# Mutating a minibinder against DNA polymerase III subunit chi

The target was DNA polymerase III subunit chi from Rhodocyclales, or possibly one domain of it.

Target sequence: MTEVCFYHNAPDRLRVACVLAGKAHGNGRRIVVFAPDGGMARQFDQMLWTFTPLAFVPHVAATSPLAAETPVVIGTQFEGLPHDDVLINLGDDLPAGFERYRLVIEIVGRSDPERQAARGRYRAYQGRGCALRAHDLAQRSGE

Starting 65-residue minibinder: LIAEIEATIAHPKEQLAINSQHLRNFARAAGGRAPKEVAKAERGERGFKRYIRRLERRLEREKAQ

In silico complex, binder last:
């Protein structure tokens, strides 16, 4: 059964995604980041190399011949993505086939369009019977 | 395939060298005062080095075929 975690009130969706990908990788998990907007995918890829100077997070694009061997993979299309553990969704729609992954991470920025799209995804996950958890990033000190 | 794998490995290797130097600089400046942070980063560095070695072994296997 796929578990879904929503992280909401994110001040910077891509930076939060970098932090979460890094934490999951540090715990030995394998991560797919689904970023259907190519500009966003490129920006996330670049940011993951440098979001902290002590980060050691190997990652490649899903089109790479090294994708299956790489702990973090970034894809702009969902079909053919590897791994079966953690999926970070950077799109606005429910990722078709998300059930392959044990954990889905959703990150919601502060804008009203993002919140509205996220509520739609939340209801869709709920209708699929997924275990849902929510984390409010605005309530943590120093967040 | 071989050339594509070689090109794909080059950037991670460059970034590893940069971040490894940052780690050594950080550890030196801390003078033993941040042992948990250094140890965590050293574990990450070792893991990344193992990843690079795995990719290089794959590249060598492809060249031998």

All structures and binding outcomes here were computed, not measured.

The binder laid two helices across a stretch of the target made largely of loops. On helix 1, binder I5 and T8 lay against target L66, P12 and Q15 against target W49, and L16 and L23 against target F56. On helix 2, binder F48 and Y51 flanked target P58, while R58 formed a salt bridge with target E69. Each candidate was made from, and compared with, the current lead, initially this design.

## 1. E4H and E45D

This candidate was a far poorer predicted binder. Binder E4 had rested on target P65, and E45 on target F56. The mutant could not be placed reliably on the target, leaving no new contacts to explain the result.

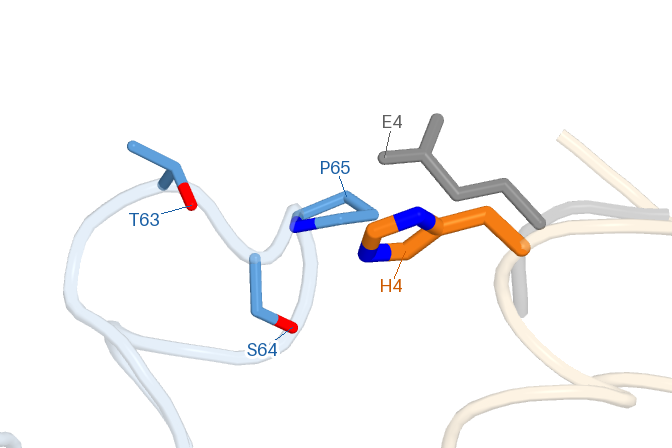
E4H near target T63, S64 and P65, with the old side chain gray, the new one orange and target residues blue. Each close-up shows one of several predicted models, with close polar atoms joined by dashes; the description keeps to bonds found in a majority of the models.

## 2. E45W and R58Y

The modelled interaction became much weaker. Binder W45 still met target F56, and Y58 still met target L66, but the arginine's salt bridge to target E69 and hydrogen bond to the target P65 backbone disappeared. Losing them plausibly hurt, though the tryptophan may have contributed.

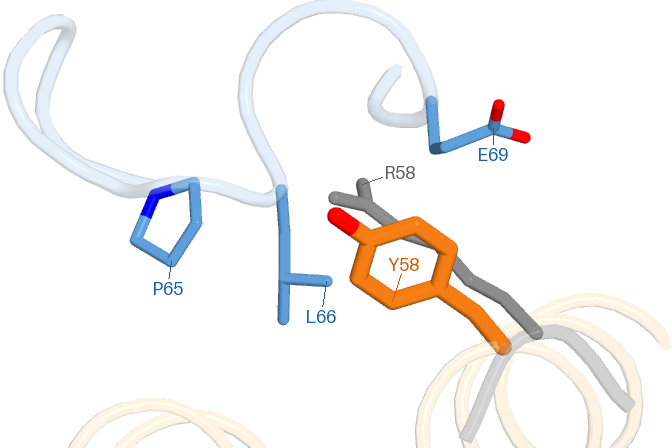
R58Y beside target P65, L66 and E69.

## 3. R54Q

R54Q left predicted binding about the same and was not kept. Binder R54 had hydrogen-bonded to the backbone of target E69, which glutamine only grazed. That bond apparently mattered little.

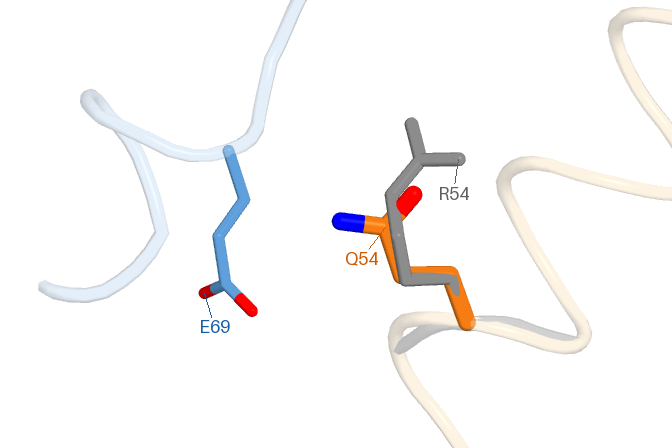
R54Q beside target E69.

## 4. N19K

N19K gave a better predicted binder, which became the current lead. On helix 1, asparagine had hydrogen-bonded to the backbone of target A55. Lysine reached the backbones of target W49, T52, P53 and A55, while lying against A55 and F56. Its long, flexible chain probably let the positive amine settle among the loop's carbonyl oxygens.

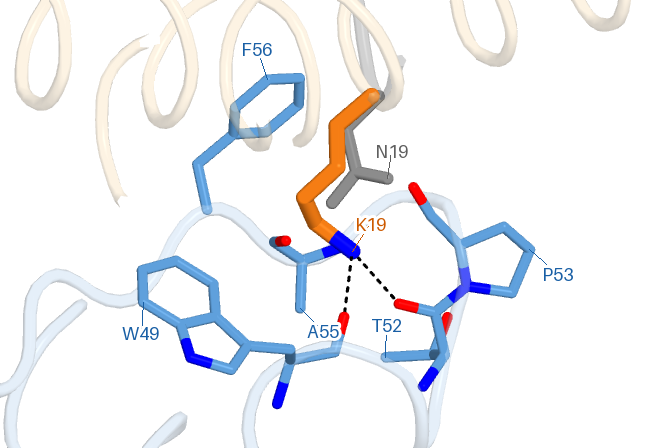
N19K among target W49, T52, P53, A55 and F56.

## 5. E4D and L55G

Predicted binding hardly moved, so the current lead stayed. Binder D4 kept the contact with target P65. G55 largely gave up leucine's contact with target L66, while binder T8 gained a hydrogen bond to target S64. The leucine seemed dispensable, although opposing effects could have cancelled.

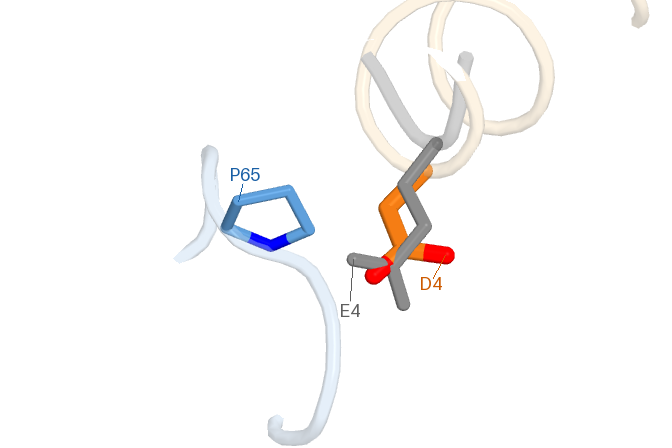
E4D next to target P65.

## 6. Y51L

With Y51L, the modelled interaction weakened sharply. The helix 2 tyrosine had covered target P58, T70 and P71 and hydrogen-bonded to T70. Leucine reached only P58, and binder F48 lost touch with target V57. A flat aromatic ring probably spans these prolines better than a short, branched chain.

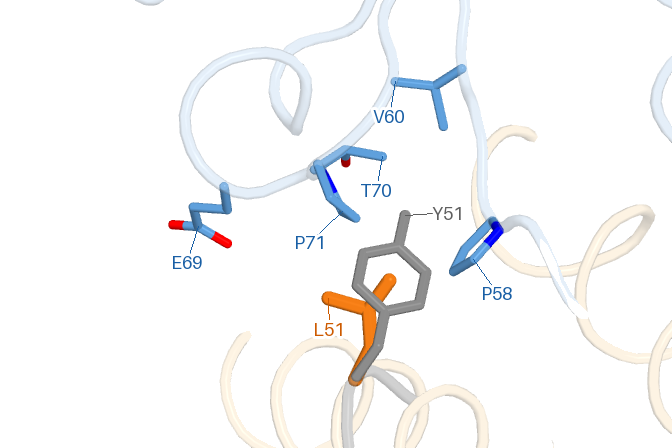
Y51L facing target P58, T70 and P71.

## 7. H22Q and F26N

These mutations made a poorer predicted binder. Binder Q22 scarcely reached target P53, where histidine had rested, and N26 offered target L54 a small polar group in place of a hydrophobic ring. Binder K19 also lost its bond to the target P53 backbone. Either mutation could have loosened the fit.

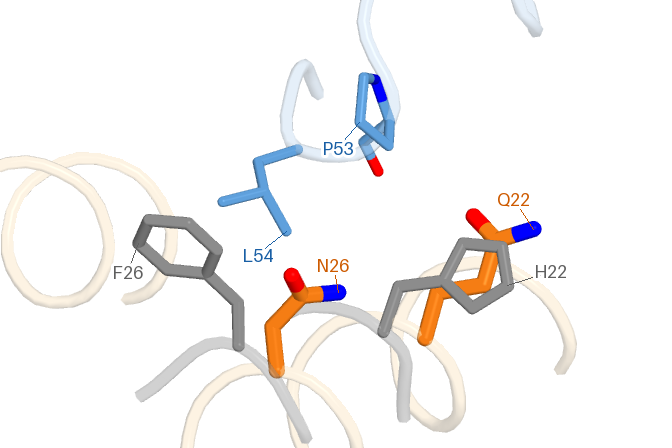
H22Q and F26N beside target P53 and L54.

## 8. I9E and L55F

The result was a much poorer predicted binder. Binder I9 had only brushed target L66, and E9 made no lasting target contact. F55 met L66 as leucine had. These contacts do not explain so large a drop.

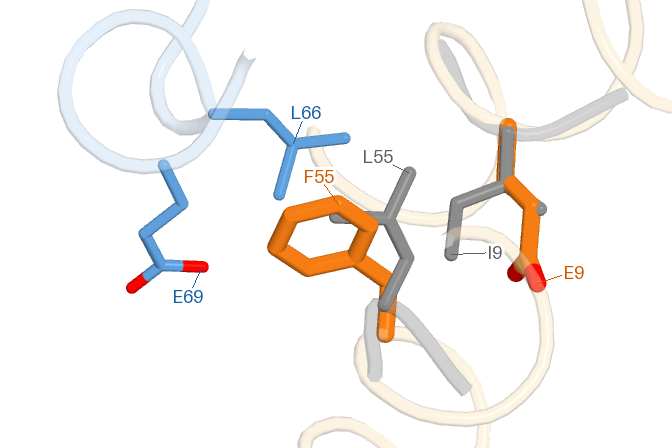
L55F and I9E with target L66 and E69.

## 9. L23M and Y51A

Here the modelled interaction was far weaker, and no dependable bound arrangement emerged. Binder L23 had covered target L54 and F56, and Y51 had spanned target P58, T70 and P71. Removing the ring was a likely cause, given Y51L, but L23M was not tested alone.

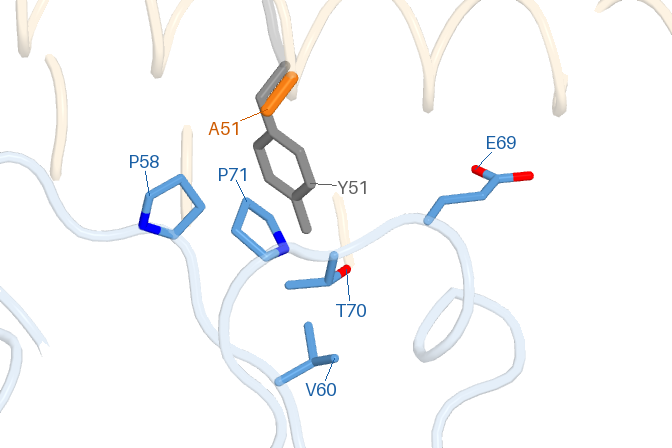
Y51A, overlaid on the earlier design's pose, with target P58, T70 and P71.

## 10. K19Y and E45Q

This pair greatly weakened the modelled interaction. Binder Y19 lay against target W49, A55 and F56, but traded lysine's backbone bonds for a bond to the target L48 backbone. Q45 still met target F56. Elsewhere, binder I5 and P12 lost contacts, and binder R54 came near the like-charged target R30. Losing the amine probably mattered, though E45Q may share the blame.

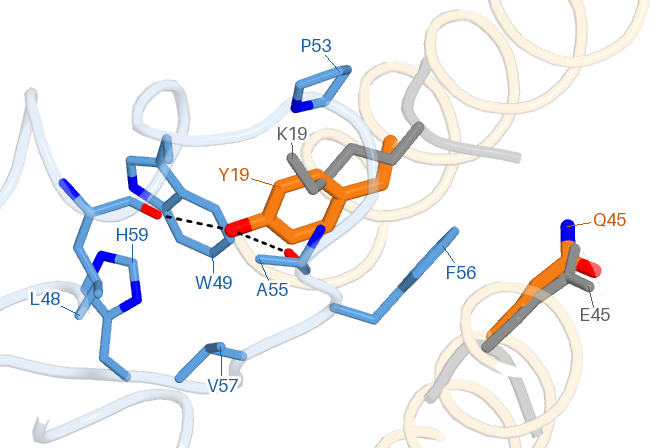
K19Y and E45Q with target L48, W49, A55 and F56.

## 11. A41T

A41T was a poorer predicted binder. Alanine on helix 2 had touched target L54, and threonine reached F56 as well. However, binder L23 lost target F56, and K19 lost its bond to the target P53 backbone while gaining packing on W49. The branched side chain may have crowded its neighbours.

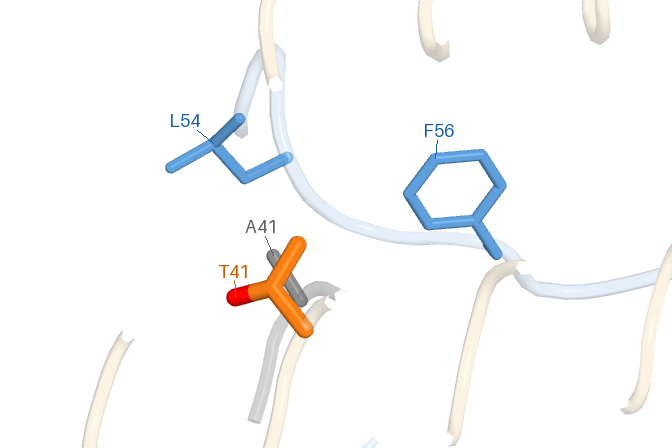
A41T against target L54 and F56.

## 12. S20N and Y51I

The modelled interaction fell off steeply, with no trustworthy placement of the binder. Binder S20 had only skimmed target F56, whereas Y51 had made broad contact. That made the missing ring the likelier cause, although the two effects were not separated.

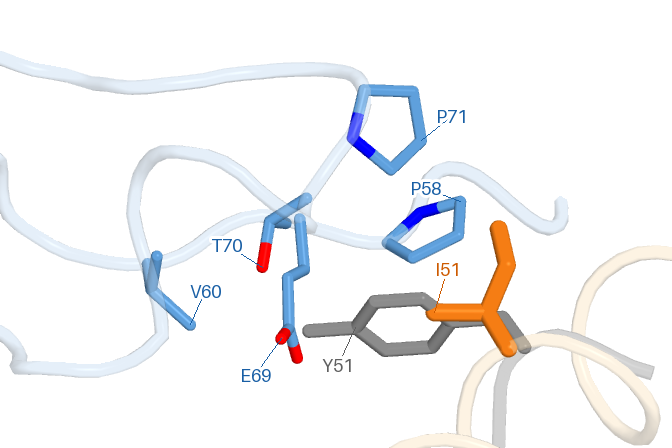
Y51I with target P58, T70 and P71.

## 13. E4R and L55A

Together these strengthened the modelled interaction, and the candidate became the current lead. Binder R4 kept the contact with target P65 and added a hydrogen bond to the target T63 backbone. A55 withdrew almost entirely from target L66, while binder T8 gained contact with target V60 and a bond to S64. Arginine's reach and a closer approach by helix 1 may both have helped, but neither mutation was isolated.

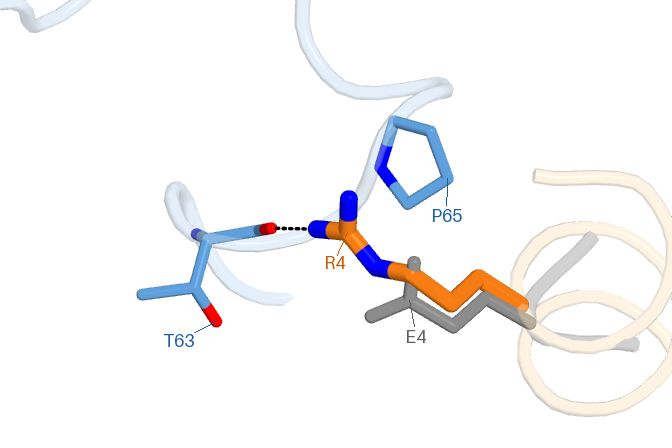
E4R beside target T63 and P65.

## 14. G44W

The modelled interaction got weaker with G44W. The helix 2 glycine had hardly touched target F56, whereas tryptophan pressed against target F56 and G26. The added contacts do not explain the decline, though the bulky ring may have fitted awkwardly.

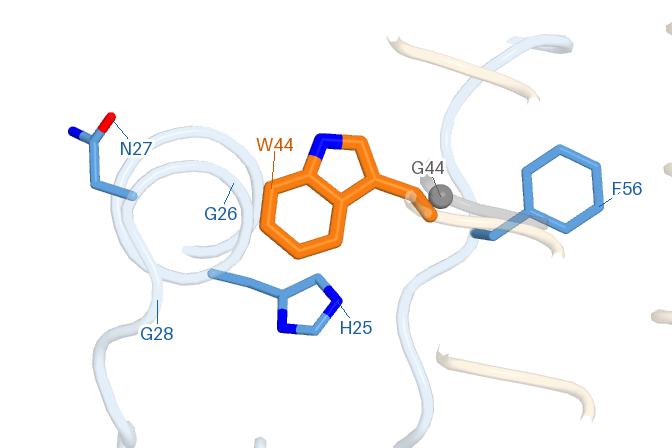
G44W near target G26 and F56.

## 15. Q15S

Q15S produced a poorer predicted binder. Both glutamine and serine at this helix 1 position touched target W49, but the shorter serine presumably covered less of its broad ring.

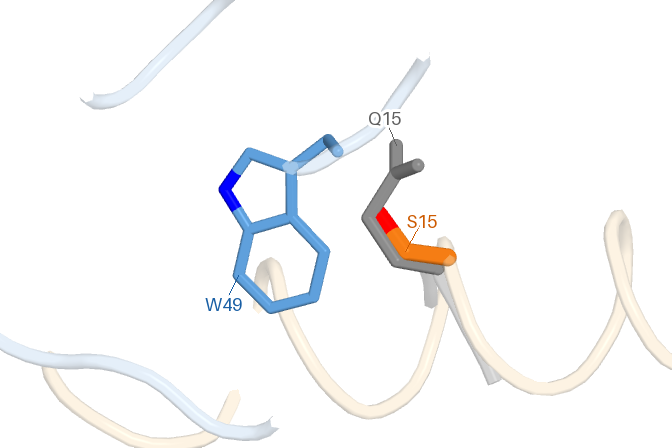
Q15S against target W49.

## 16. T8I and E45K

This candidate weakened the modelled interaction. Binder I8 lay against target S64, P65 and L66, but lacked threonine's hydrogen bond to S64 and contact with V60. K45 stayed on target F56. Binder I5 lost target P65, and L23 lost target F56. Either the missing hydroxyl or the reversed charge could have been responsible.

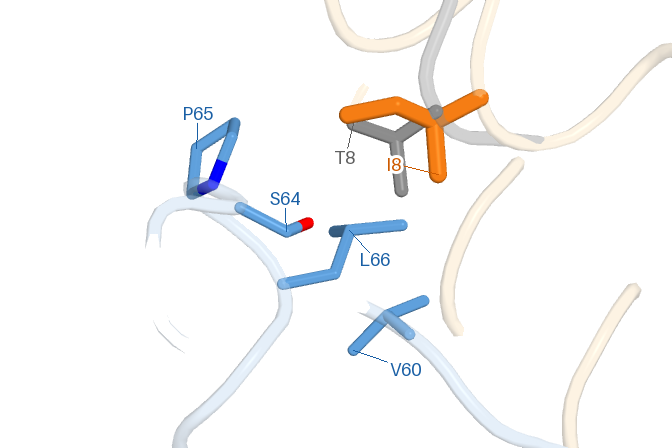
T8I among target V60, S64, P65 and L66.

## 17. P12E and Y51F

A better predicted binder resulted, and it became the current lead. Binder F51 still covered target P58, T70 and P71 without tyrosine's hydrogen bond, and E12 met target W49 as proline had. Binder R58 gained packing on target E69, while T8 lost target V60. The hydroxyl seemed unnecessary, and removing a proline may have steadied helix 1, but the gain belonged to the pair.

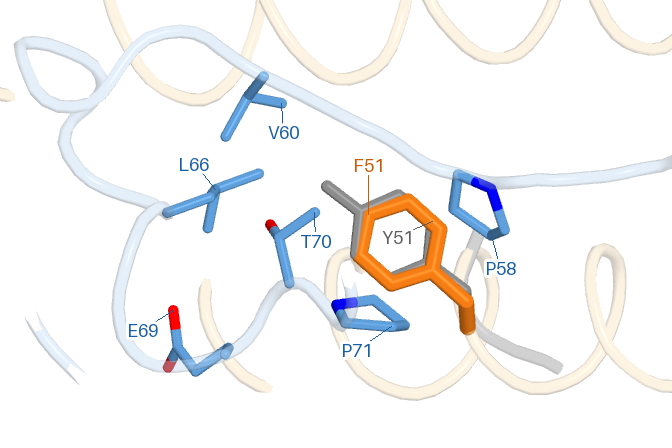
Y51F facing target P58, T70 and P71.

## 18. Q15M

Predicted binding was essentially unchanged, and Q15M was not carried forward. Methionine lay on target W49 as glutamine had. Alongside Q15S, this suggested that length mattered more than polarity here.

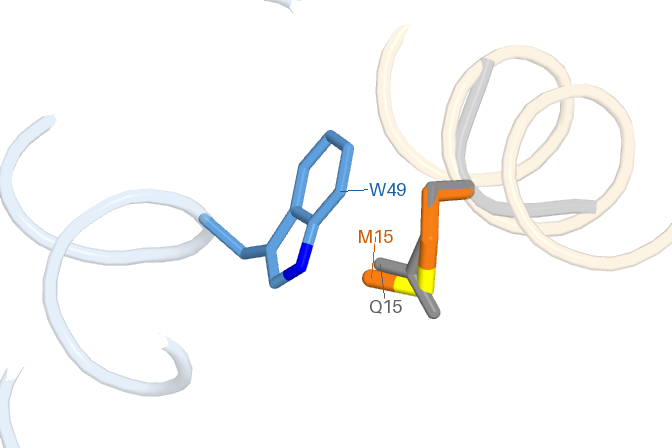
Q15M against target W49.

## 19. F51R

F51R made the modelled interaction weaker. Binder R51 touched target P58 and T70 and restored the hydrogen bond to T70, but missed P71. Binder E12, F48 and R58 also lost packing contacts, although binder H11 gained a bond to target W49. Polar bonding apparently could not replace the ring.

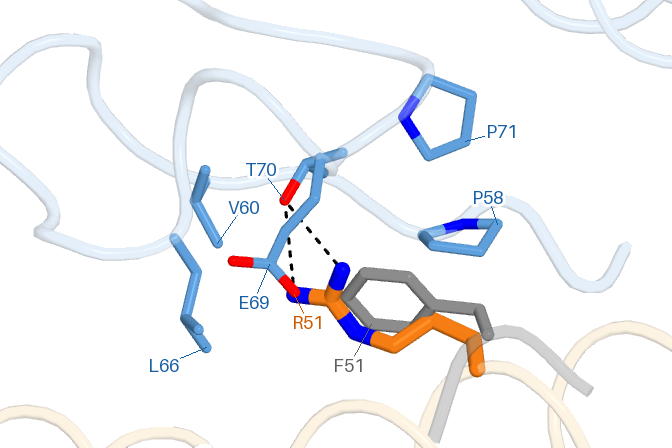
F51R facing target P58, T70 and P71.

## What the predictions favor

The best design was candidate 17, carrying E4R, P12E, N19K, Y51F and L55A. It was a far better predicted binder than the start, with a confidently modelled interface.

Final sequence: LIARIEATIAHEKEQLAIKSQHLRNFARAAGGRAPKEVAKAERGERGFKRFIRRAERRLEREKAQ

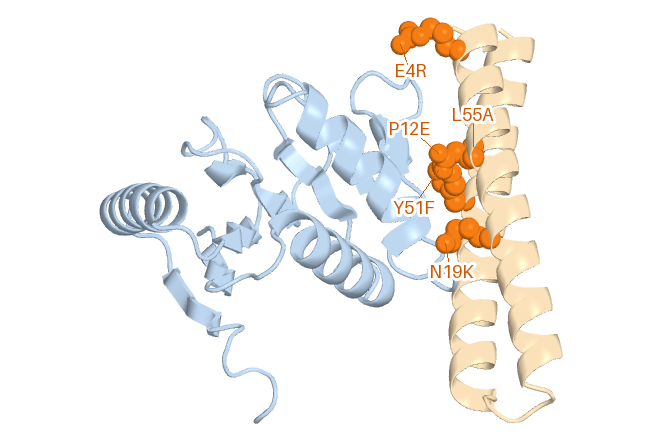
The final complex, with the target pale blue, the binder pale orange and side chains that differ from the start as orange spheres.

Against this target, the predictions most clearly favor an aromatic ring at binder position 51, over target P58, T70 and P71, and lysine at binder position 19, bonding to the target backbone from W49 to A55. Binder position 15 appears to need a long side chain against target W49. Binder L16, L23, F26 and F48 formed a hydrophobic bed for target L54 and F56, though none was tested alone.

Evidence from paired mutations more tentatively favors arginine at binder position 4, reaching target T63, and at 58, pairing with target E69. It also supports a small residue at binder position 55, glutamate at 12, and keeping binder T8, H22 and E45, since every candidate that replaced one of those three had weaker predicted binding.

The predictions argue against non-aromatic residues at binder position 51, a short one at 15, and added bulk at 41 or 44, where extra contact with target F56 came with a weaker modelled interaction.